Nanobody design against a Paenibacillus thermonuclease family protein

Target, a thermonuclease family protein from Paenibacillus (possibly one domain of it): MRLILIDTPEMSPEEPFGPEASTFTRKLLQGKQVTLEFDQSERDRYGRLLAYAYIGEEMVNELLLEKGLARVAVFPPDVKYEERFRDVERKARAAGIGIWSLE

Starting nanobody, numbered sequentially like the target: EVQLQASGGGLVQPGGSLRLSCAASGIDVSEYDMSWYRQAPGKQREVVATIFPGGVTFYQDSVEGRFTISRDMAKNTVYLQMNSLKPEDTAVYFCNAEDPYEPGVEYWGQGTQVTVSS

Modelled complex:
């Protein structure tokens, strides 16, 4: 599964905050029921589901941006929440959180 | 040798506060995923909070807004400030250090008992 409109730092090759993003996501999702919302596309060219992921009312895509563990990455036509996500990213960047502490 | 020394547990009334401390030696708390876990009787151990090397924090849903994980680099110590304590927070609390790049490499401290009862 790939989370729409975000890009997390890589584990391989290693990027700053790659391990943090991976472990945070694992701890967040472990033992939880995840609900998926699709945009225009259901799968990418590799067959991975393209989704906004939820635990209850909390959107995982957005939470990762809030924590500075992801950047906005836009790939039309899947742009439903683009402006909302850019606002969240902007706030995290202004606060110097996560990835943005390296600026 | 890595050692994690947890302390600060006790008996408090509902709504009370406690601060747990985890003094580390043999590792630098700024380089590890530092977590507090808890285990209530008859239940599995569960993550409560994590502070990552980069300073990002994770909290279990049931404690977010009430608990704060922090660290003091000069003392090589991790803290868990627990406010608005509830009976369901009663558990043995454990400090954990996990290597962010080597899965399965982790260290555990001794537990400290937290009891929330009227």

All structures and binding effects described here were computed, not measured.

Round 1 tried T57N/F58I, and with these changes the binder was predicted to fall far short of the starting design. In CDR2, Thr57 had made a backbone hydrogen bond to target Lys67, while Phe58 lay against target Phe24, Lys27 and Leu28. The variant could not be placed reliably, leaving the responsible change unknown.

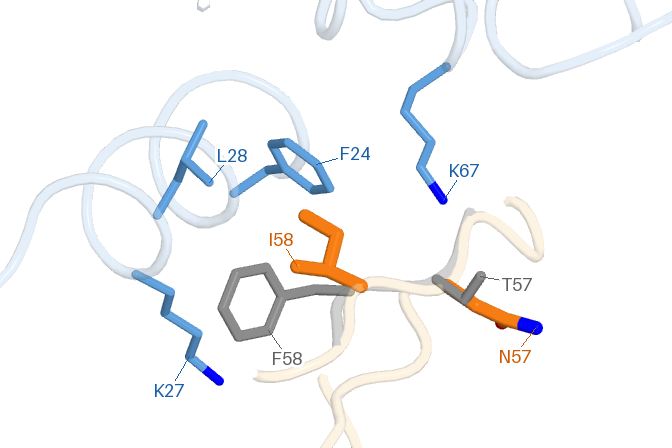
T57N/F58I overlaid on the earlier pose near target Phe24, Lys27, Leu28 and Lys67, with old side chains gray, new ones orange and target residues blue. In every panel, a dashed line is a polar contact in that particular model; the description keeps to bonds found in a majority of the models.

In round 2, D33Y/F52M made for a much worse predicted binder. Asp33 in CDR1 had only grazed target Thr23, whereas Phe52 in CDR2 covered the helix bearing Glu20, Thr23 and Phe24. No dependable pose emerged. Losing the flat ring or adding bulk at 33 could each have hurt.

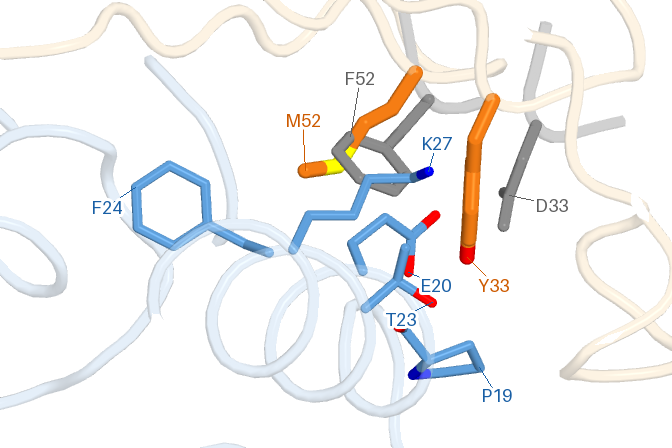
D33Y/F52M beside target Pro19, Glu20, Thr23, Phe24 and Lys27.

Round 3 assessed F52L/F58M, and the computed verdict was strongly detrimental. Both aromatic rings that met target Phe24 became aliphatic chains, and the model found no convincing arrangement. Hydrophobic character alone apparently did not preserve the fit.

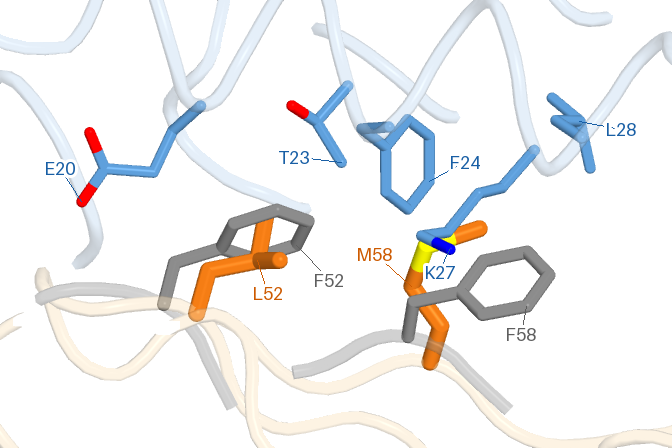
F52L/F58M with target Glu20, Thr23, Phe24, Lys27 and Leu28.

The round 4 binder, with F52Y/P53Q, was a far weaker predicted hit than the start. Tyrosine added a hydroxyl to the ring at 52, and glutamine replaced a proline that rested on target Glu20. The pose was uncertain, so crowding and a loosened CDR2 both remained possible explanations.

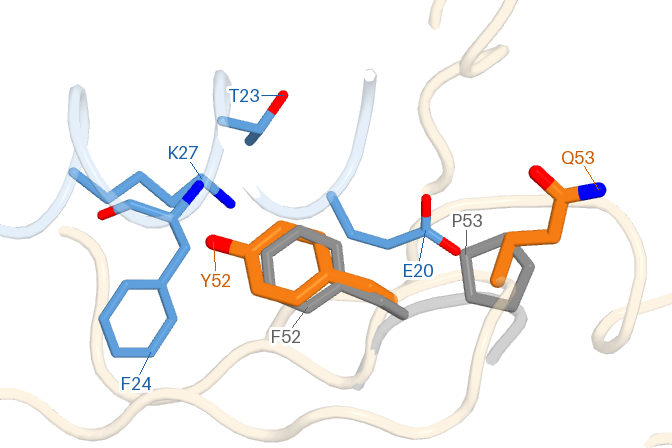
F52Y/P53Q superimposed on the earlier pose, with target Glu20, Thr23, Phe24 and Lys27.

With D33E/G54A in round 5, the binder was expected to bind much less tightly. The acid near target Thr23 grew longer, and a methyl group was added at Gly54, whose backbone had hydrogen-bonded to target Glu20. Without a trustworthy pose, the contacts offered no explanation.

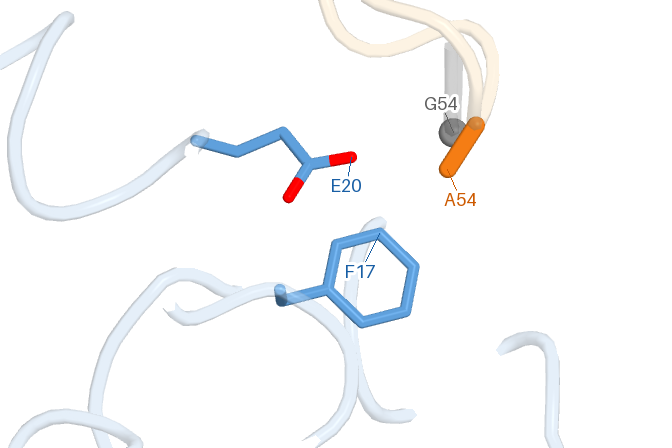
G54A near target Phe17 and Glu20.

With G54K/G104S in place in round 6, the binder was predicted to outbind the start. Lys54 exchanged glycine's backbone hydrogen bond for a salt bridge to target Glu20 and also leaned on target Phe17, a good match for a long chain with a positive tip. Elsewhere, binder Glu98 gained a salt bridge to target Lys27, and Val56 lost contact with target Lys67. Position 104 in CDR3 had no lasting contact before or after, making lysine the likelier contributor, though it was not tested alone. Both changes were carried forward.

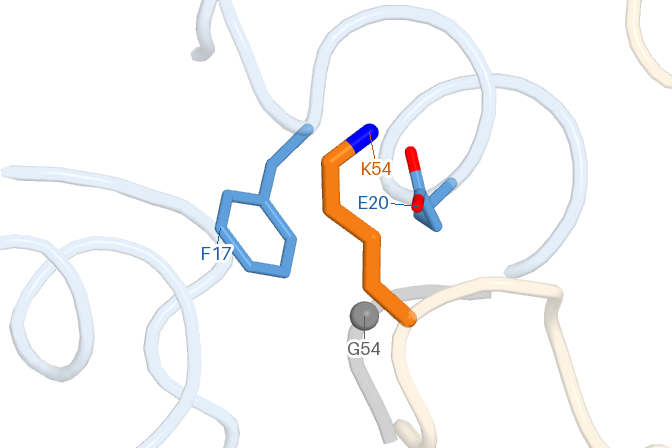
G54K alongside target Phe17 and Glu20.

Round 7's F58Y/Y101R made for a far worse modelled binder than the best design so far. Phe58 gained a hydroxyl, and arginine displaced CDR3's Tyr101, which had hydrogen-bonded to target Glu14 and lain against Glu14 and Pro19. Arginine could in principle pair with that glutamate, but no reliable complex was obtained.

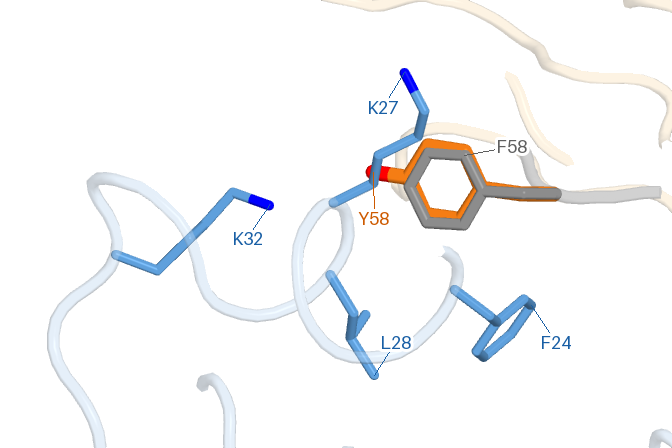
F58Y among target Phe24, Lys27, Leu28 and Lys32.

Round 8 evaluated V56F/F58V, and the predicted effect was beneficial. Val56 had reached target Phe17 and Leu69; the larger Phe56 kept both and added target Glu20 and Gly98. Val58 stayed on target Phe24, giving up Lys27 and Leu28 for Lys67. Binder Asp33 now hydrogen-bonded to and pressed against target Thr23, and framework Gln44 bonded to the backbone of target Gly31. Three binder contacts disappeared: Ser35 with Lys27, Phe52 with Phe24, and Lys54 with Phe17. Moving the ring along CDR2 probably filled the patch around Leu69 better and let the binder reseat. The pair was kept.

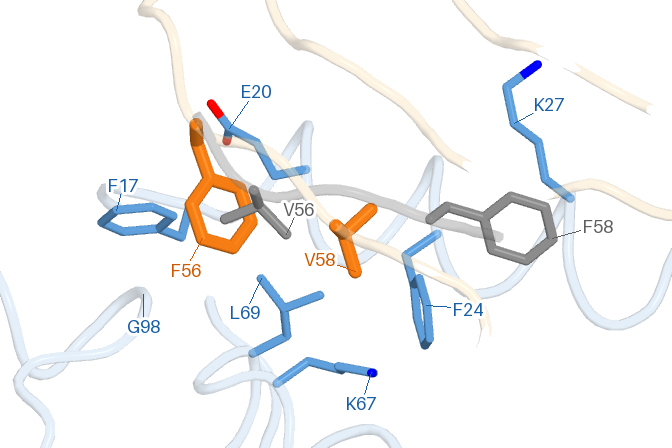
V56F/F58V with target Phe17, Glu20, Phe24, Lys27, Lys67, Leu69 and Gly98.

In round 9, the F56K/N96T binder was a much weaker computed hit than the best design so far. A charge replaced the ring on the largely nonpolar patch at target Phe17 and Leu69, and CDR3 lost Asn96, a hydrogen-bond partner of target Lys27. Either could have been costly, and the pose was too uncertain to distinguish them.

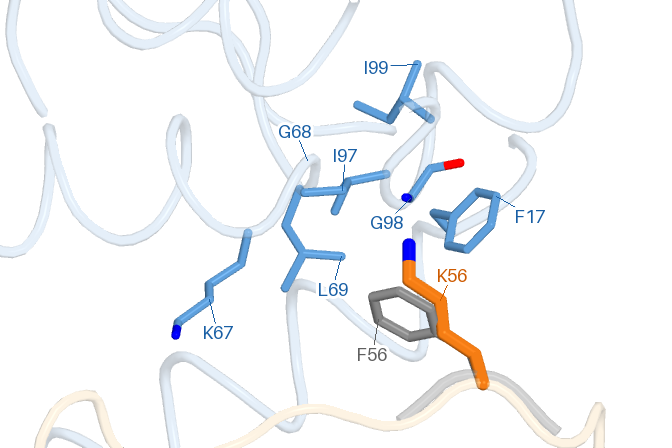
F56K laid over the earlier pose, near target Phe17, Lys67, Leu69 and Gly98.

With F52M/P103G in round 10, binding was expected to be far weaker. Met52 retained the ring's contacts with target Glu20 and Thr23 and added Phe24, while Gly103 lost proline's contact with target Arg26. Binder Lys54 and Val58 picked up packing on Glu20 and Lys27, respectively, but hydrogen bonds from Gln44, Arg45 and Tyr59 to target Gly31, Lys32 and Lys67 vanished. Extra local packing did not appear to compensate, and glycine may also have loosened CDR3.

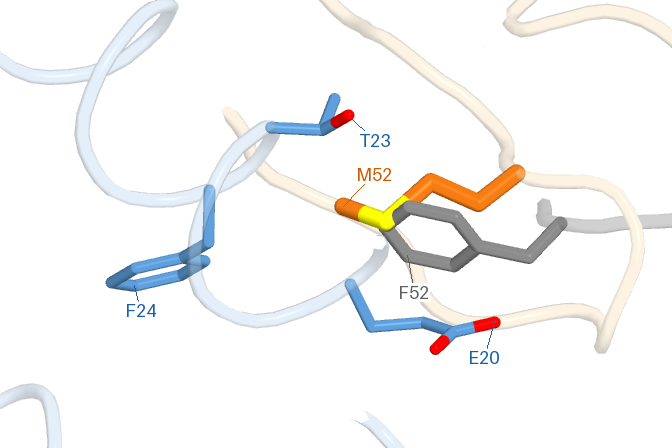
F52M against target Glu20, Thr23 and Phe24.

With D33S/V58F in round 11, the binder was predicted to underperform the best design so far by a wide margin. Ser33 failed to hold target Thr23, and the restored Phe58 met target Phe24 and Lys27 instead of Phe24 and Lys67. Ser35 regained its hydrogen bond to Lys27, but framework Tyr37, Gln44 and Arg45 lost theirs to target Lys27, Gly31 and Lys32. Rings at both 56 and 58 may have seated the binder poorly, although losing Asp33 could also account for the drop.

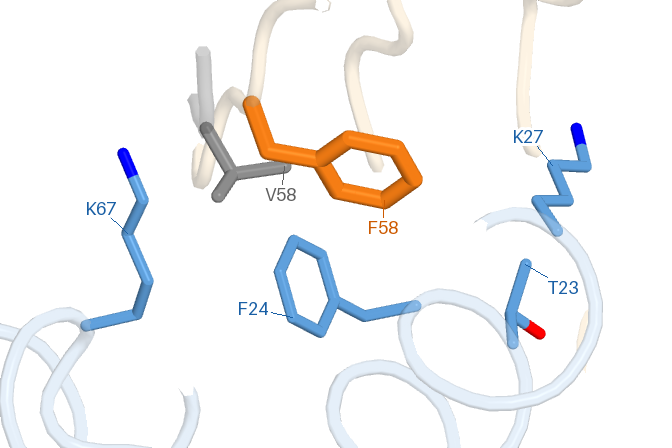
V58F near target Thr23, Phe24, Lys27 and Lys67.

In round 12, E98D made for a better predicted binder. This CDR3 acid formed salt bridges with target Arg26 and Lys27 both before and after shortening. Around it, binder Ser35 recovered its hydrogen bond to Lys27, and Tyr37 packed against the same lysine. Aspartate probably held the basic pair with less flexibility and let its neighbours close in. As a lone change, it could be credited with the gain, and it was carried forward.

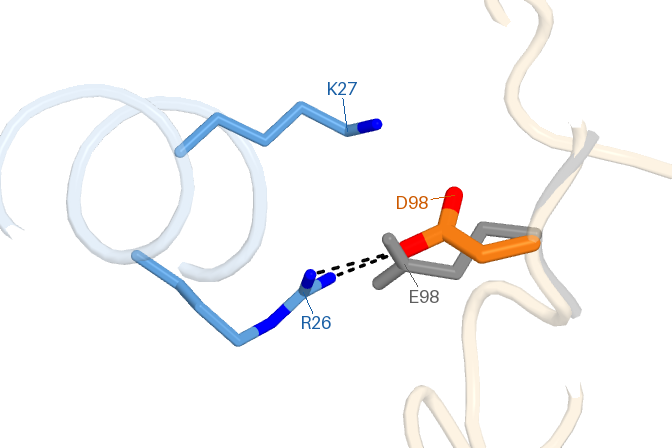
E98D facing target Arg26 and Lys27.

Round 13 examined F56Y/E102D, and the modelled verdict was heavily detrimental. Glu102 in CDR3 had no persistent target contact, while Phe56 sat among target Phe17, Glu20, Leu69 and Gly98. An added hydroxyl may have fitted poorly there, but no credible pose supported that inference, and an effect on CDR3 shape remained possible.

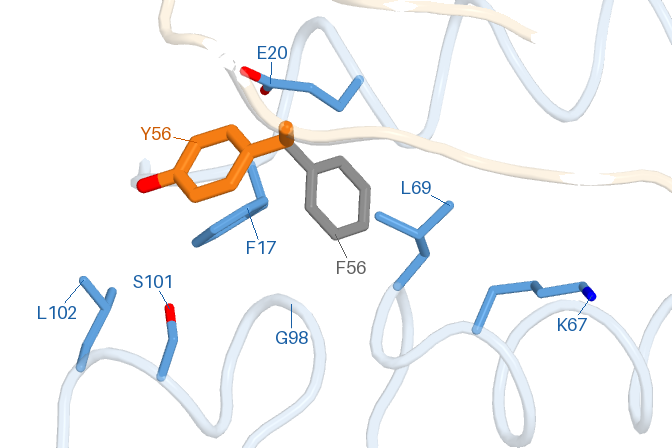
F56Y placed on the earlier pose, with target Phe17, Glu20, Lys67, Leu69 and Gly98.

Round 14's binder, with S35V/F56L, was a far weaker predicted hit than the best design so far. Val35 in CDR1 touched target Lys27 but could not hydrogen-bond as serine had. Leu56 kept target Phe17 and Glu20 while losing Leu69 and Gly98. Binder Asp98 gained packing on Lys27 as Tyr37 lost it, and the Gln44 and Arg45 hydrogen bonds disappeared. Both a lost polar partner and a less completely filled patch plausibly contributed.

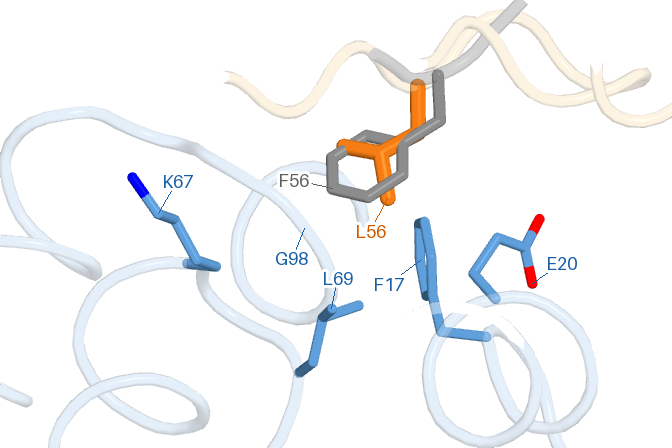
F56L beside target Phe17, Glu20, Lys67, Leu69 and Gly98.

With V105I in round 15, the binder was expected to bind about as tightly as before. Neither side chain at this CDR3 position engaged the target consistently, so the extra carbon presumably had little to act on. Valine was retained.

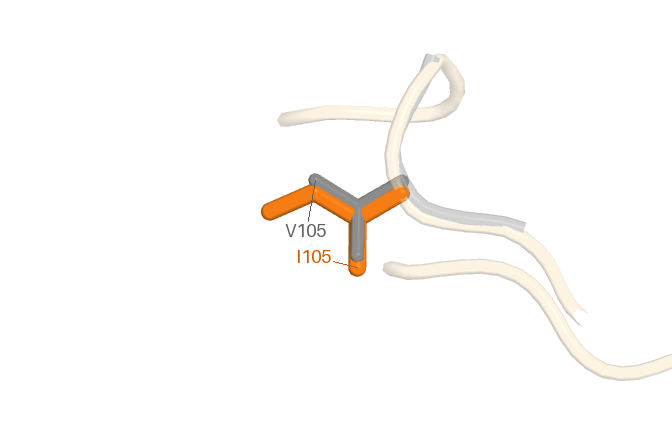
V105I, with no target residue close enough to be drawn.

With D33T/F52H in round 16, the binder was predicted to trail the best design so far badly. Thr33 lost aspartate's hydrogen bond and packing with target Thr23, and His52 lost phenylalanine's hold on target Glu20 and Thr23. The smaller, more polar ring may have suited this helix poorly, though the two effects could not be separated.

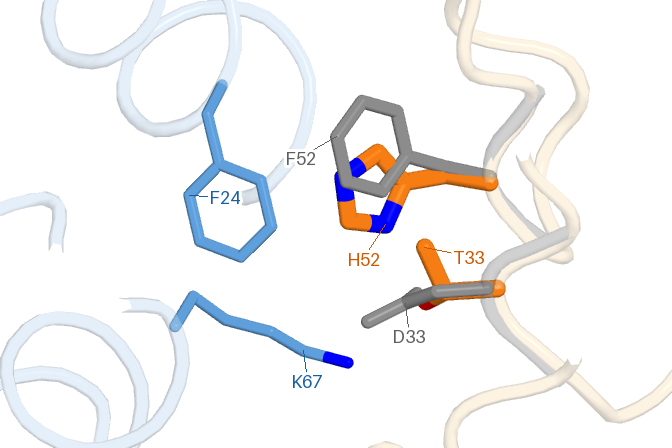
D33T/F52H with the old binder laid onto the new pose, near target Phe24 and Lys67.

In round 17, D33P/P100I made for a much worse computed binder. Pro33 no longer engaged target Thr23. In CDR3, Pro100 had only brushed target Met11 and Thr23, whereas Ile100 settled on target Pro19, and binder Tyr101 lost its packing on Pro19 and Glu14. Binder Glu106 gained a salt bridge to target Arg26, but Ser35 lost its bond to Lys27. Moving prolines into and out of the loops probably reshaped them at the expense of established contacts.

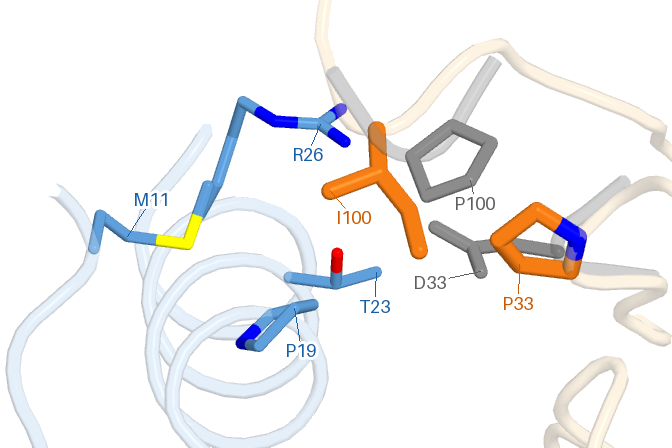
D33P/P100I with target Met11, Pro19, Thr23 and Arg26.

Round 18 tested T50K/Y101P, and the predicted effect was severely detrimental. Thr50 in CDR2 had sat at the edge of target Lys27, where another lysine risked repulsion. Proline removed the Tyr101 ring that covered target Met11, Glu14 and Pro19 and hydrogen-bonded to Glu14. The complex could not be modelled with confidence, so both explanations remained tentative.

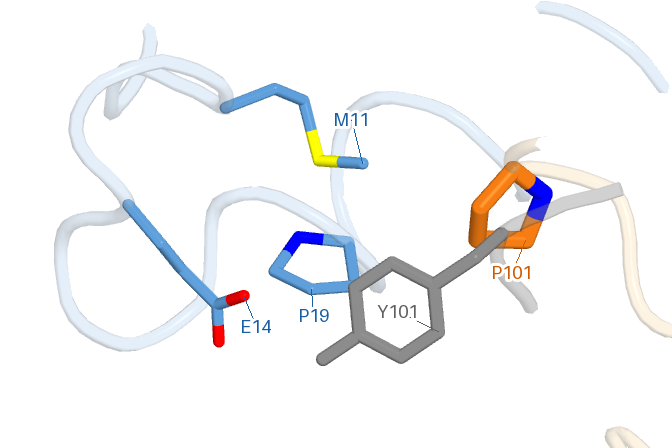
Y101P overlaid on the earlier pose, beside target Met11, Glu14 and Pro19.

The best design overall came from round 12 and carried G54K/V56F/F58V/E98D/G104S. It had a confidently modelled interface and was predicted to bind far better than the start.

Final sequence: EVQLQASGGGLVQPGGSLRLSCAASGIDVSEYDMSWYRQAPGKQREVVATIFPKGFTVYQDSVEGRFTISRDMAKNTVYLQMNSLKPEDTAVYFCNADDPYEPSVEYWGQGTQVTVSS

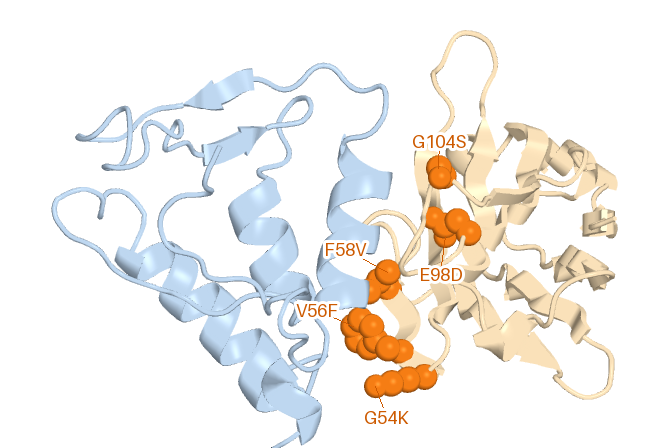
The whole final complex, with the target pale blue, the binder pale orange and side chains that differ from the start as orange spheres.

The predictions favored a polar cradle for target Lys27, with hydrogen bonds from binder Ser35, Tyr37 and Asn96, packing from Tyr37 and Val47, and a short acid at 98 that also bridged target Arg26. Aspartate at 98 was the only improvement traced to a single change. On the same helix, they favored Asp33 against target Thr23 and Phe52 against Glu20 and Thr23. Every replacement at 33 or 52 fared badly, though always alongside another change.

The models also preferred phenylalanine at 56, spanning target Phe17, Leu69 and Gly98, paired with a compact valine at 58 on target Phe24. In CDR3, Tyr101 supplied a ring and a hydrogen bond around target Glu14, and Pro103 rested on Arg26. Lys54 arrived in an improving pair but was not among the final design's main contacts. Binder Gln44 and Arg45 held target Gly31 and Lys32, while Tyr59, Asp61 and Glu64 engaged target Lys67. Those two acids also lay near target Glu66, and Asp61 near target Glu58, a possible repulsion that went untested.

On the evidence of paired changes, the predictions argued against charged, hydroxyl-bearing or smaller side chains at 56, a second ring at 58 beside Phe56, removing Tyr101, and stripping polar partners from target Lys27 or placing a positive charge near it. Variants that added local packing while losing the framework's hydrogen bonds to Gly31 and Lys32 were consistently predicted to bind much worse.